# Fitting a nanobody to a tRNA-specific adenosine deaminase

The surface this nanobody covered lay on a tRNA-specific adenosine deaminase from Bacillota. It comprised a pocket with acidic residues, a helix bearing hydrophobic and basic side chains, and the C-terminal tail. All structures and binding effects here were computed rather than measured, and may be mistaken.

Target sequence: MIQADKIRFMREAIKQAKIAFKKGEIPIGAVIVKDGKIIARGRNKREETSLATAHAEIIAINAACKKLKDWRLTGCEMFVTVEPCVMCAGAILNARMKKVYFGAEEIKDGALVNAFAVLKKGSLNWSCPHEGGLLASECAALMVDFFKARRKNSRENI

Starting nanobody: QVQLVETGGGLVQAGGSLRLSCAASGNILSLFIMGWFRQAPGKQRELVAAILPGGSTEYADSVKGRFTISRDNTKGSVYLQMNSLKPEDTAVYYCAAEQLRRSGSYERYWGRGTQVTVSS

This is the structural model for those sequences.
Amino acid sequence: MIQADKIRFMREAIKQAKIAFKKGEIPIGAVIVKDGKIIARGRNKREETSLATAHAEIIAINAACKKLKDWRLTGCEMFVTVEPCVMCAGAILNARMKKVYFGAEEIKDGALVNAFAVLKKGSLNWSCPHEGGLLASECAALMVDFFKARRKNSRENI
Amino acid sequence: QVQLVETGGGLVQAGGSLRLSCAASGNILSLFIMGWFRQAPGKQRELVAAILPGGSTEYADSVKGRFTISRDNTKGSVYLQMNSLKPEDTAVYYCAAEQLRRSGSYERYWGRGTQVTVSS
Repeated sequence: MIQADKIRFMREAIKQAKIAFKKGEIPIGAVIVKDGKIIARGRNKREETSLATAHAEIIAINAACKKLKDWRLTGCEMFVTVEPCVMCAGAILNARMKKVYFGAEEIKDGALVNAFAVLKKGSLNWSCPHEGGLLASECAALMVDFFKARRKNSRENI
Repeated sequence: QVQLVETGGGLVQAGGSLRLSCAASGNILSLFIMGWFRQAPGKQRELVAAILPGGSTEYADSVKGRFTISRDNTKGSVYLQMNSLKPEDTAVYYCAAEQLRRSGSYERYWGRGTQVTVSS
């Protein structure tokens, strides 16, 4: 996949994150691509649905499976604005995702390159190639804006 | 965990310059807001400068035009270039980071500080 296509698809994930932002959700968005076409979209919906598992990745995976009428997302690639957590990394692996692109790294809860390295190659039947840093500054800006808008003022806030 | 270590403080005459460096012992990620605070004796700690993941900067009014914050994400370093220093800039300078989590919470980290003394 050429860089221009990666940027285009990540911008579509960012659009989903912006919808989440407007709805008072943590602004994380995802798209799933097959054969150069977006087949599914997802955004954080935990507050909206009262479901602990309603992360952007899970919503996109479920929508893609429904679209393809198959639990296997073989040949599919995911674009997500923030590094997946361990739950979502597990779902990505179980869905047989071809590759995951993500924006901002997340050192506490991120599972692909950071805190939960136990899901690396050899821990499960499947491995999933991944690439971070795609439009990372833009992805991070949404998170920063959301957080700053909701925290109380303090002299020690940056 | 992220540890922050400041260097570059010292004694300088008024009108002089110093460059503070902050080395992070963790992977500084795109979800980090970095900043410099200072605390003079008998005063509250105050924000001096901040740099957001997108490169936007913010400065206290008292340092605008004299201080410049920058970051190098590949080295995990943050810098404060301080020019035209005044005796009222005398303080302990602290590097700080706010790391945002996808869970909706945040982590805050402080360095141990470096002394800057500006003599008249």

Numbering runs sequentially along each chain, without an antibody scheme. Each candidate was made from the baseline, the best design up to that point. Swapped residues belong to the binder, and the residues they touched to the target.

## The helix and tail

The first candidate was Leu52Glu + Glu98Thr + Gln99Arg + Tyr106Lys. In CDR2, Leu52 had rested on Val144. In CDR3, Glu98 had contacted Arg151 and Ile158, Gln99 had met Glu106 and Ile107, and Tyr106 had grazed Asn157. Computationally, this binder compared very favorably with the start, and it became the baseline.

In a shifted pose, Glu52 formed salt bridges with Lys148 and Arg151, and Arg99 hydrogen-bonded to the Glu105 backbone. Thr98 and Lys106 lay against Phe147 and Ile158, while Lys106 also paired with Glu156 and bonded to the Asn157 backbone. Complementary charges probably helped, though the four swaps shared the credit.

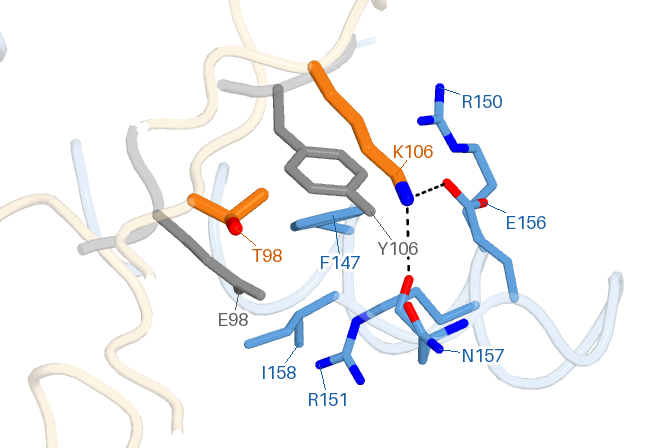
Tyr106Lys and Glu98Thr near target Phe147, Glu156 and Ile158, with old side chains gray, new ones orange and target residues blue. These views use one predicted model apiece and draw its polar contacts as dashes; the text goes by what most predictions agree on, which may be fewer bonds.

## The pocket and its rim

Ser103Gly + Tyr109Asp changed a CDR3 serine whose backbone bonded to Arg46 and a tyrosine that brushed Lys108. With both swaps, binding was expected to fall far below the baseline. Gly103 kept the backbone bond, and Asp109 found no lasting partner. Glycine may have loosened the loop, but neither swap was tested alone.

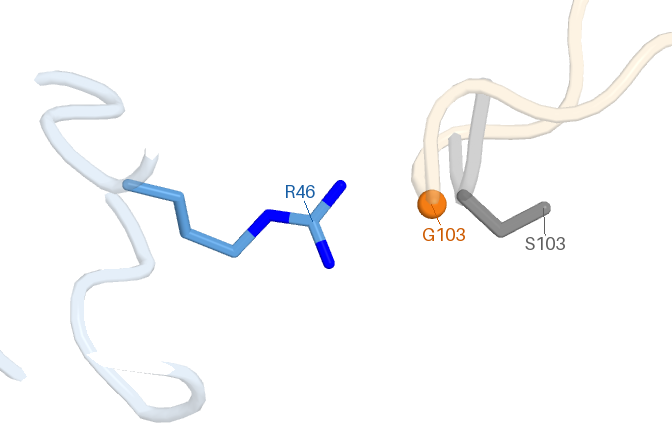
Ser103Gly beside target Arg46.

Arg102Ile + Gly104Asp altered the same loop. Arg102 had reached into the pocket, lying against Ile28, Val82 and Glu106, forming a salt bridge with Glu57 and hydrogen-bonding to His55 and the Glu83 backbone. Gly104 had bonded to Arg150 through its backbone. Under these swaps, predicted affinity dropped sharply. The binder shifted, leaving Ile102 on Phe146 and Phe147 and Asp104 without a steady contact. Losing the pocket's polar network was a likely cause.

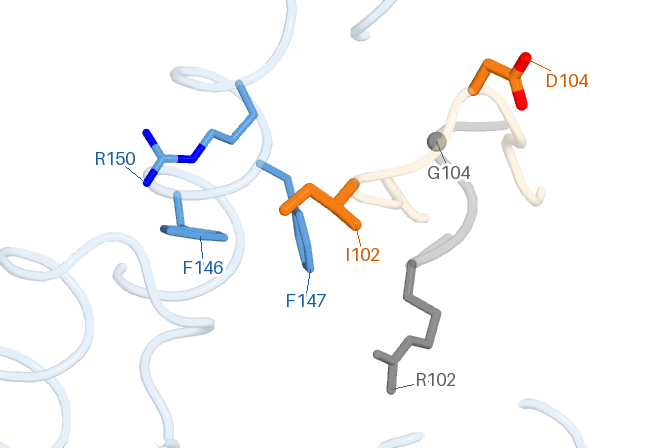
Arg102Ile and Gly104Asp near target Phe146, Phe147 and Arg150, with the old binder laid onto the new pose.

Ile33Val + Arg102Tyr replaced that arginine and trimmed a CDR1 residue touching Val144, Phe147 and Ile158. The pair was predicted to leave the binder much less able to bind. No reliable pose emerged, so contacts could not explain the loss, although tyrosine lacks the charge to pair with Glu57.

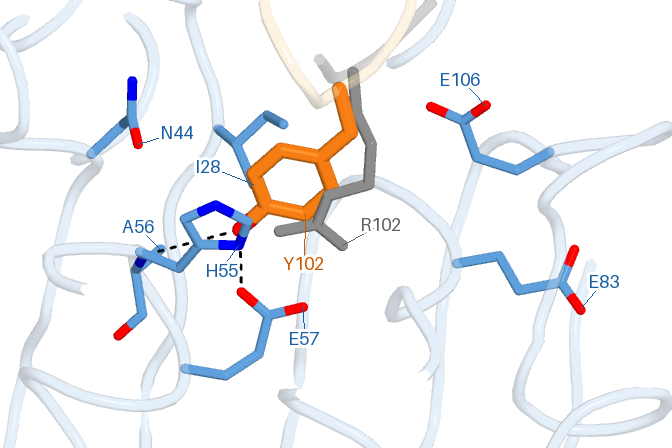
Arg102Tyr with target Ile28, His55, Glu57 and Glu83.

Arg99Gln restored the starting residue where arginine had bonded to the Glu105 backbone. Against the baseline, it was predicted to make a poorer binder. Gln99 kept that bond and added one to Ile107, so its own contacts did not explain the decline. Arginine's charge may have suited the nearby target Glu105 and Glu106.

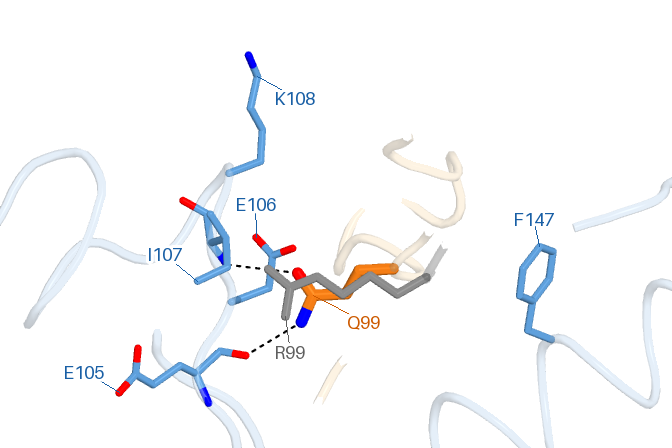
Arg99Gln near target Glu105, Glu106 and Ile107.

## Where CDR3 met the tail and rim

Lys106Phe replaced the lysine that spanned Phe147, Glu156, Asn157 and Ile158. In the calculations, this binder compared very unfavorably with the baseline. Phe106 retained only Phe147. Lysine apparently did two jobs, packing with its carbon chain and binding the tail with its charged tip, and a ring could do only the first.

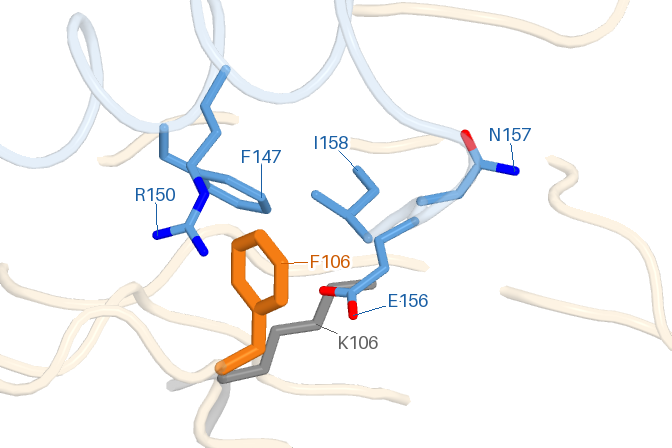
Lys106Phe near target Phe147, Glu156, Asn157 and Ile158.

Ser103Trp put a large ring on the residue whose backbone held Arg46. With this swap, binding was expected to decrease greatly. The complex could not be modelled with confidence, perhaps because the rim had no room for tryptophan.

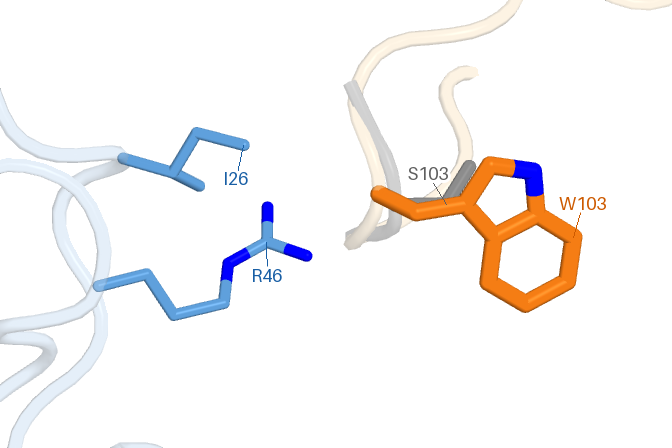
Ser103Trp near target Ile26 and Arg46.

Next came Phe32Asp + Glu52Ser + Arg99Gln + Arg102Glu. Phe32 in CDR1 had skimmed Ile107, Glu52 had paired with Lys148 and Arg151, Arg99 had bonded to Glu105, and Arg102 had filled the pocket. Under these swaps, computed affinity fell steeply, and no dependable pose was found. Offering glutamate to an acidic pocket was one plausible cause among several.

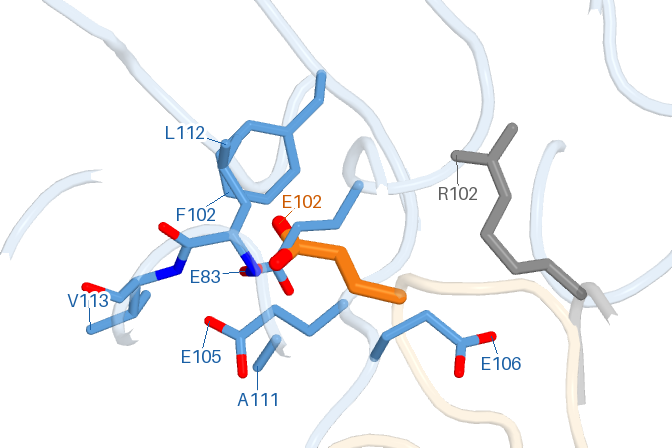
Arg102Glu near target Glu83, Glu105 and Glu106, with the variant laid onto the earlier design's pose.

## The hydrophobic patch and CDR3

Ile33Val, now alone, shortened the side chain touching Val144, Phe147 and Ile158. It was predicted to leave the binder better able to bind, and was carried forward. Val33 kept Phe147 and Ile158. Elsewhere, binder Ser56 gained a hydrogen bond to target Lys148 as binder Glu52 lost its salt bridge there, and binder Arg101 and Arg102 settled against target Asp109. The smaller residue may have eased the fit. This result also pointed to Arg102Tyr as the problem in the earlier pair.

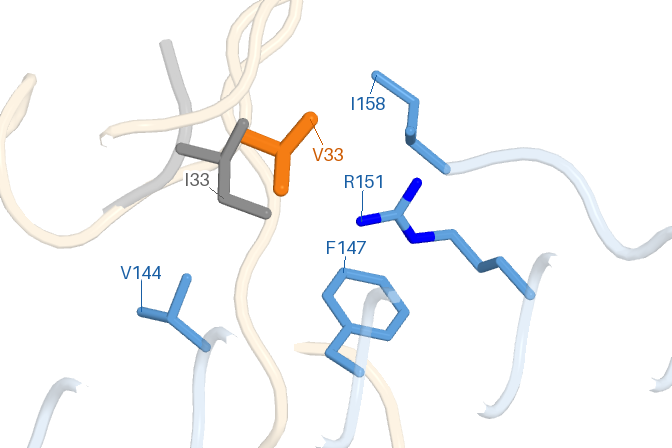
Ile33Val among target Val144, Phe147, Arg151 and Ile158.

Ser103Arg replaced a serine that now hydrogen-bonded to Asp109 as well as Arg46. Relative to the new baseline, it was predicted to make a far poorer binder. Arg103 formed a salt bridge with Asp109, but binder Arg101 and Arg102 lost their packing on that residue. The long side chain seemingly disturbed more than its charge repaid.

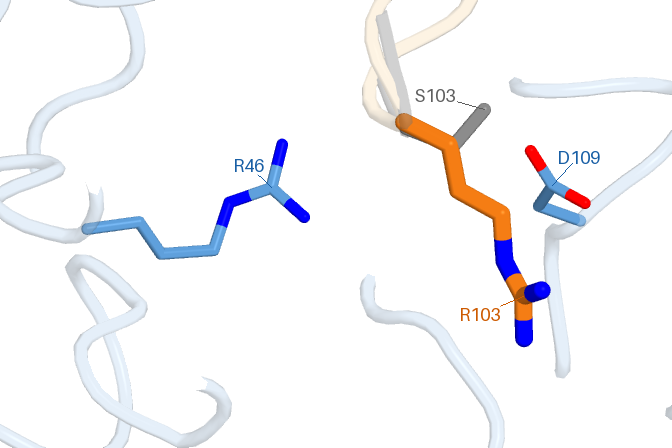
Ser103Arg with target Arg46 and Asp109.

Thr98Lys + Arg99Ser + Ser103Lys + Lys106Met reworked CDR3. Thr98 had sat on Phe147 and Ile158, Arg99 now only brushed Ile107 and Phe147, Ser103 had held the rim, and Lys106 the tail. Computationally, this candidate bound much less favorably than the baseline. It gave no trustworthy pose, though bulk at 103 and lost charge at 106 echoed earlier losses.

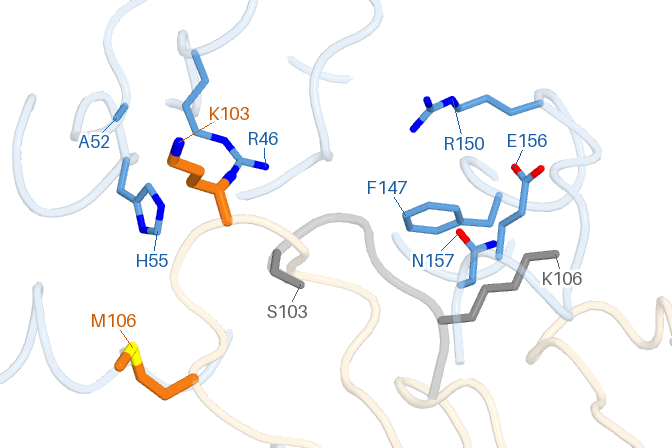
Ser103Lys and Lys106Met near target Arg46, Phe147 and Glu156.

Val33Asp + Thr98Phe + Arg101Asp + Ser103Trp changed two residues lying on Phe147 and Ile158, an arginine touching Lys108 and paired with Asp109, and the rim serine. Taken together, they were expected to weaken binding severely. The pose was again uncertain. Besides repeating the tryptophan swap, this candidate brought acids toward a hydrophobic patch and target Asp109, both probably unfavorable.

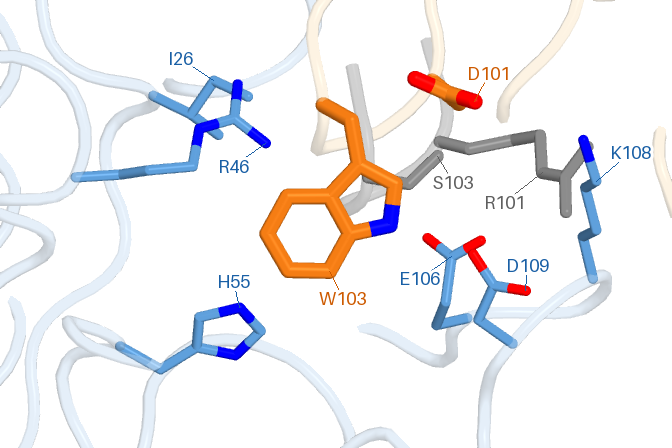
Ser103Trp and Arg101Asp near target Arg46, Lys108 and Asp109.

## The helix's basic edge and neighboring loops

Gly54Asp + Glu58Gln altered CDR2, where Gly54 had no regular partner and Glu58 only grazed Arg151. Under these swaps, predicted affinity rose, and the candidate became the baseline. Asp54 formed a salt bridge with Lys148, while Gln58 made no steady contact. The new charge pair was the likelier reason, although it was not isolated.

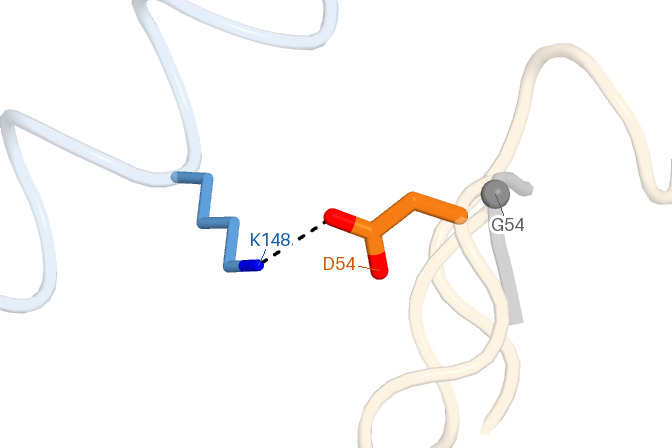
Gly54Asp beside target Lys148.

Gly35Pro + Arg101Trp + Lys106Arg + Tyr109Arg followed. Gly35 in CDR1 had lightly touched Ile158, Arg101 had leaned on Lys108, Lys106 had held the tail, and Tyr109 had brushed Lys108. The set was predicted to leave the binder less able to bind. Trp101 spread over Glu106, Ile107 and Lys108, Arg106 kept the Glu156 salt bridge, and Arg109 had no stable partner. Pro35 met Ile158, but binder Phe37, Leu47 and Ala50 all lost it, which may have outweighed the gains.

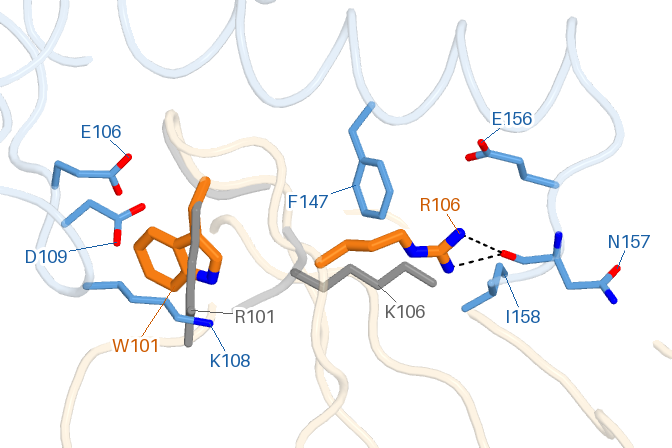
Lys106Arg and Arg101Trp near target Lys108, Phe147, Glu156 and Ile158.

Arg102His shortened the residue that reached His55, Glu57 and Glu83 in the pocket. Against the baseline, it was predicted to give a poorer binder. His102 kept Val82 and the Glu83 backbone bond but lost the other pocket contacts. Shorter and mostly uncharged, histidine probably could not replace the salt bridge to Glu57.

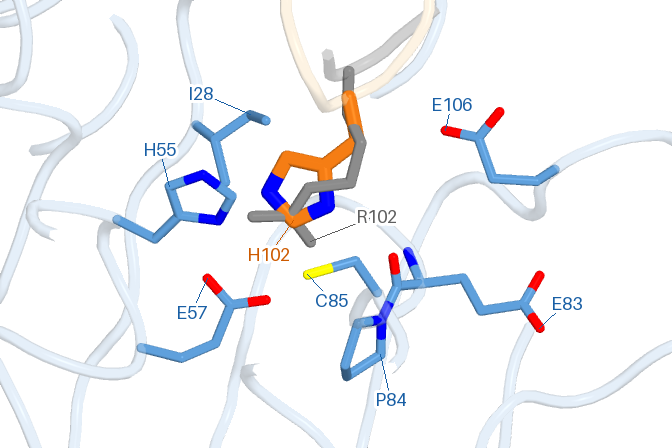
Arg102His with target Ile28, His55, Glu57 and Glu83.

In Gly35Asn + Asp54Arg + Ser56Val + Ser103Asn, Gly35 had skimmed Ile158, Asp54 and Ser56 had both held Lys148, and Ser103 had bonded to Arg46 and Asp109. The modelled binding was far less favorable than the baseline's. Arg54 turned to Ala141 and Asp145, Val56 lost contact, and Asn35 and Asn103 only brushed the target. Giving up bonds to both Lys148 and the rim likely cost more than the new salt bridge to Asp145 returned.

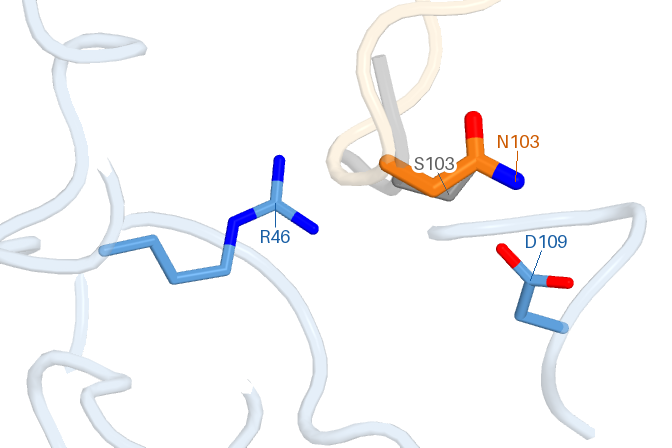
Ser103Asn near target Arg46 and Asp109.

Gly104Ala added a methyl group where the backbone bonded to Arg150. With it, binding was expected to decrease sharply. The pose moved, Ala104 kept no steady contact, and binder Val33 and Thr98 came off target Phe147. As aspartate had also lost the Arg150 bond, this turn may have needed glycine's small size or backbone freedom.

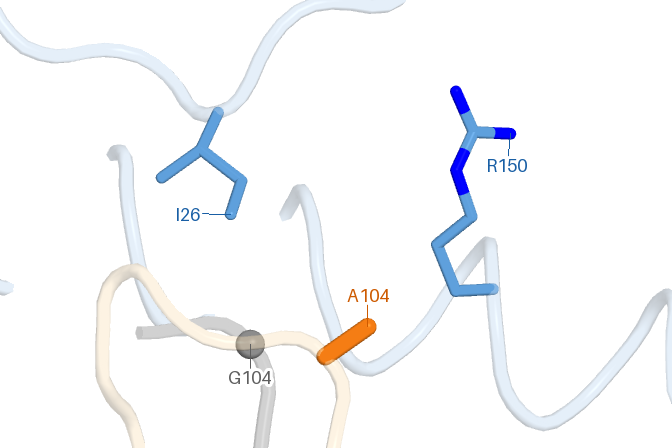
Gly104Ala near target Ile26 and Arg150.

## The whole interface

The best design carried Ile33Val + Leu52Glu + Gly54Asp + Glu58Gln + Glu98Thr + Gln99Arg + Tyr106Lys. It had a confidently modelled interface and was predicted to bind far better than the start.

Final nanobody: QVQLVETGGGLVQAGGSLRLSCAASGNILSLFVMGWFRQAPGKQRELVAAIEPDGSTQYADSVKGRFTISRDNTKGSVYLQMNSLKPEDTAVYYCAATRLRRSGSKERYWGRGTQVTVSS

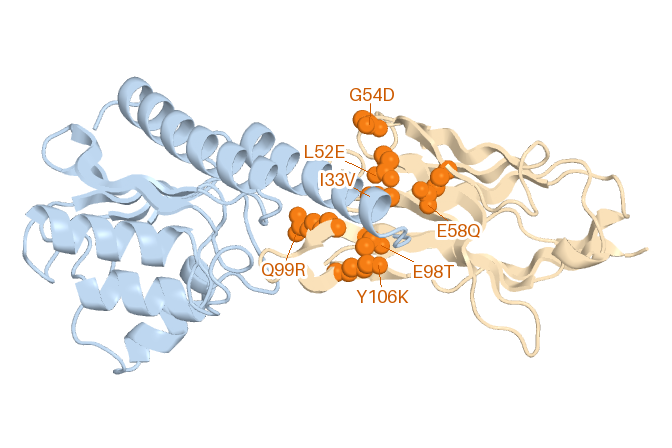
The final complex, with the target pale blue, the binder pale orange and side chains that differ from the start as orange spheres.

For the target's acidic pocket, the predictions favored a long, positive arginine at binder position 102, followed by small residues, Ser103 and Gly104, for the rim and target Arg150. They favored binder Lys106 for the tail's Glu156, and arginine over glutamine at 99. Target Phe147 and Ile158 suited compact side chains, binder Val33 and Thr98, with binder Leu100 on the helix and framework Phe37 and Leu47 covering Ile158. The basic edge at target Lys148 and Arg151 suited acidic or polar partners, binder Glu52, Asp54 and Ser56, though these were only varied in groups.

The predictions argued against replacing binder Arg102, enlarging positions 103 or 104, removing the charge at 106, or pulling the binder off the target's Phe147 and Ile158.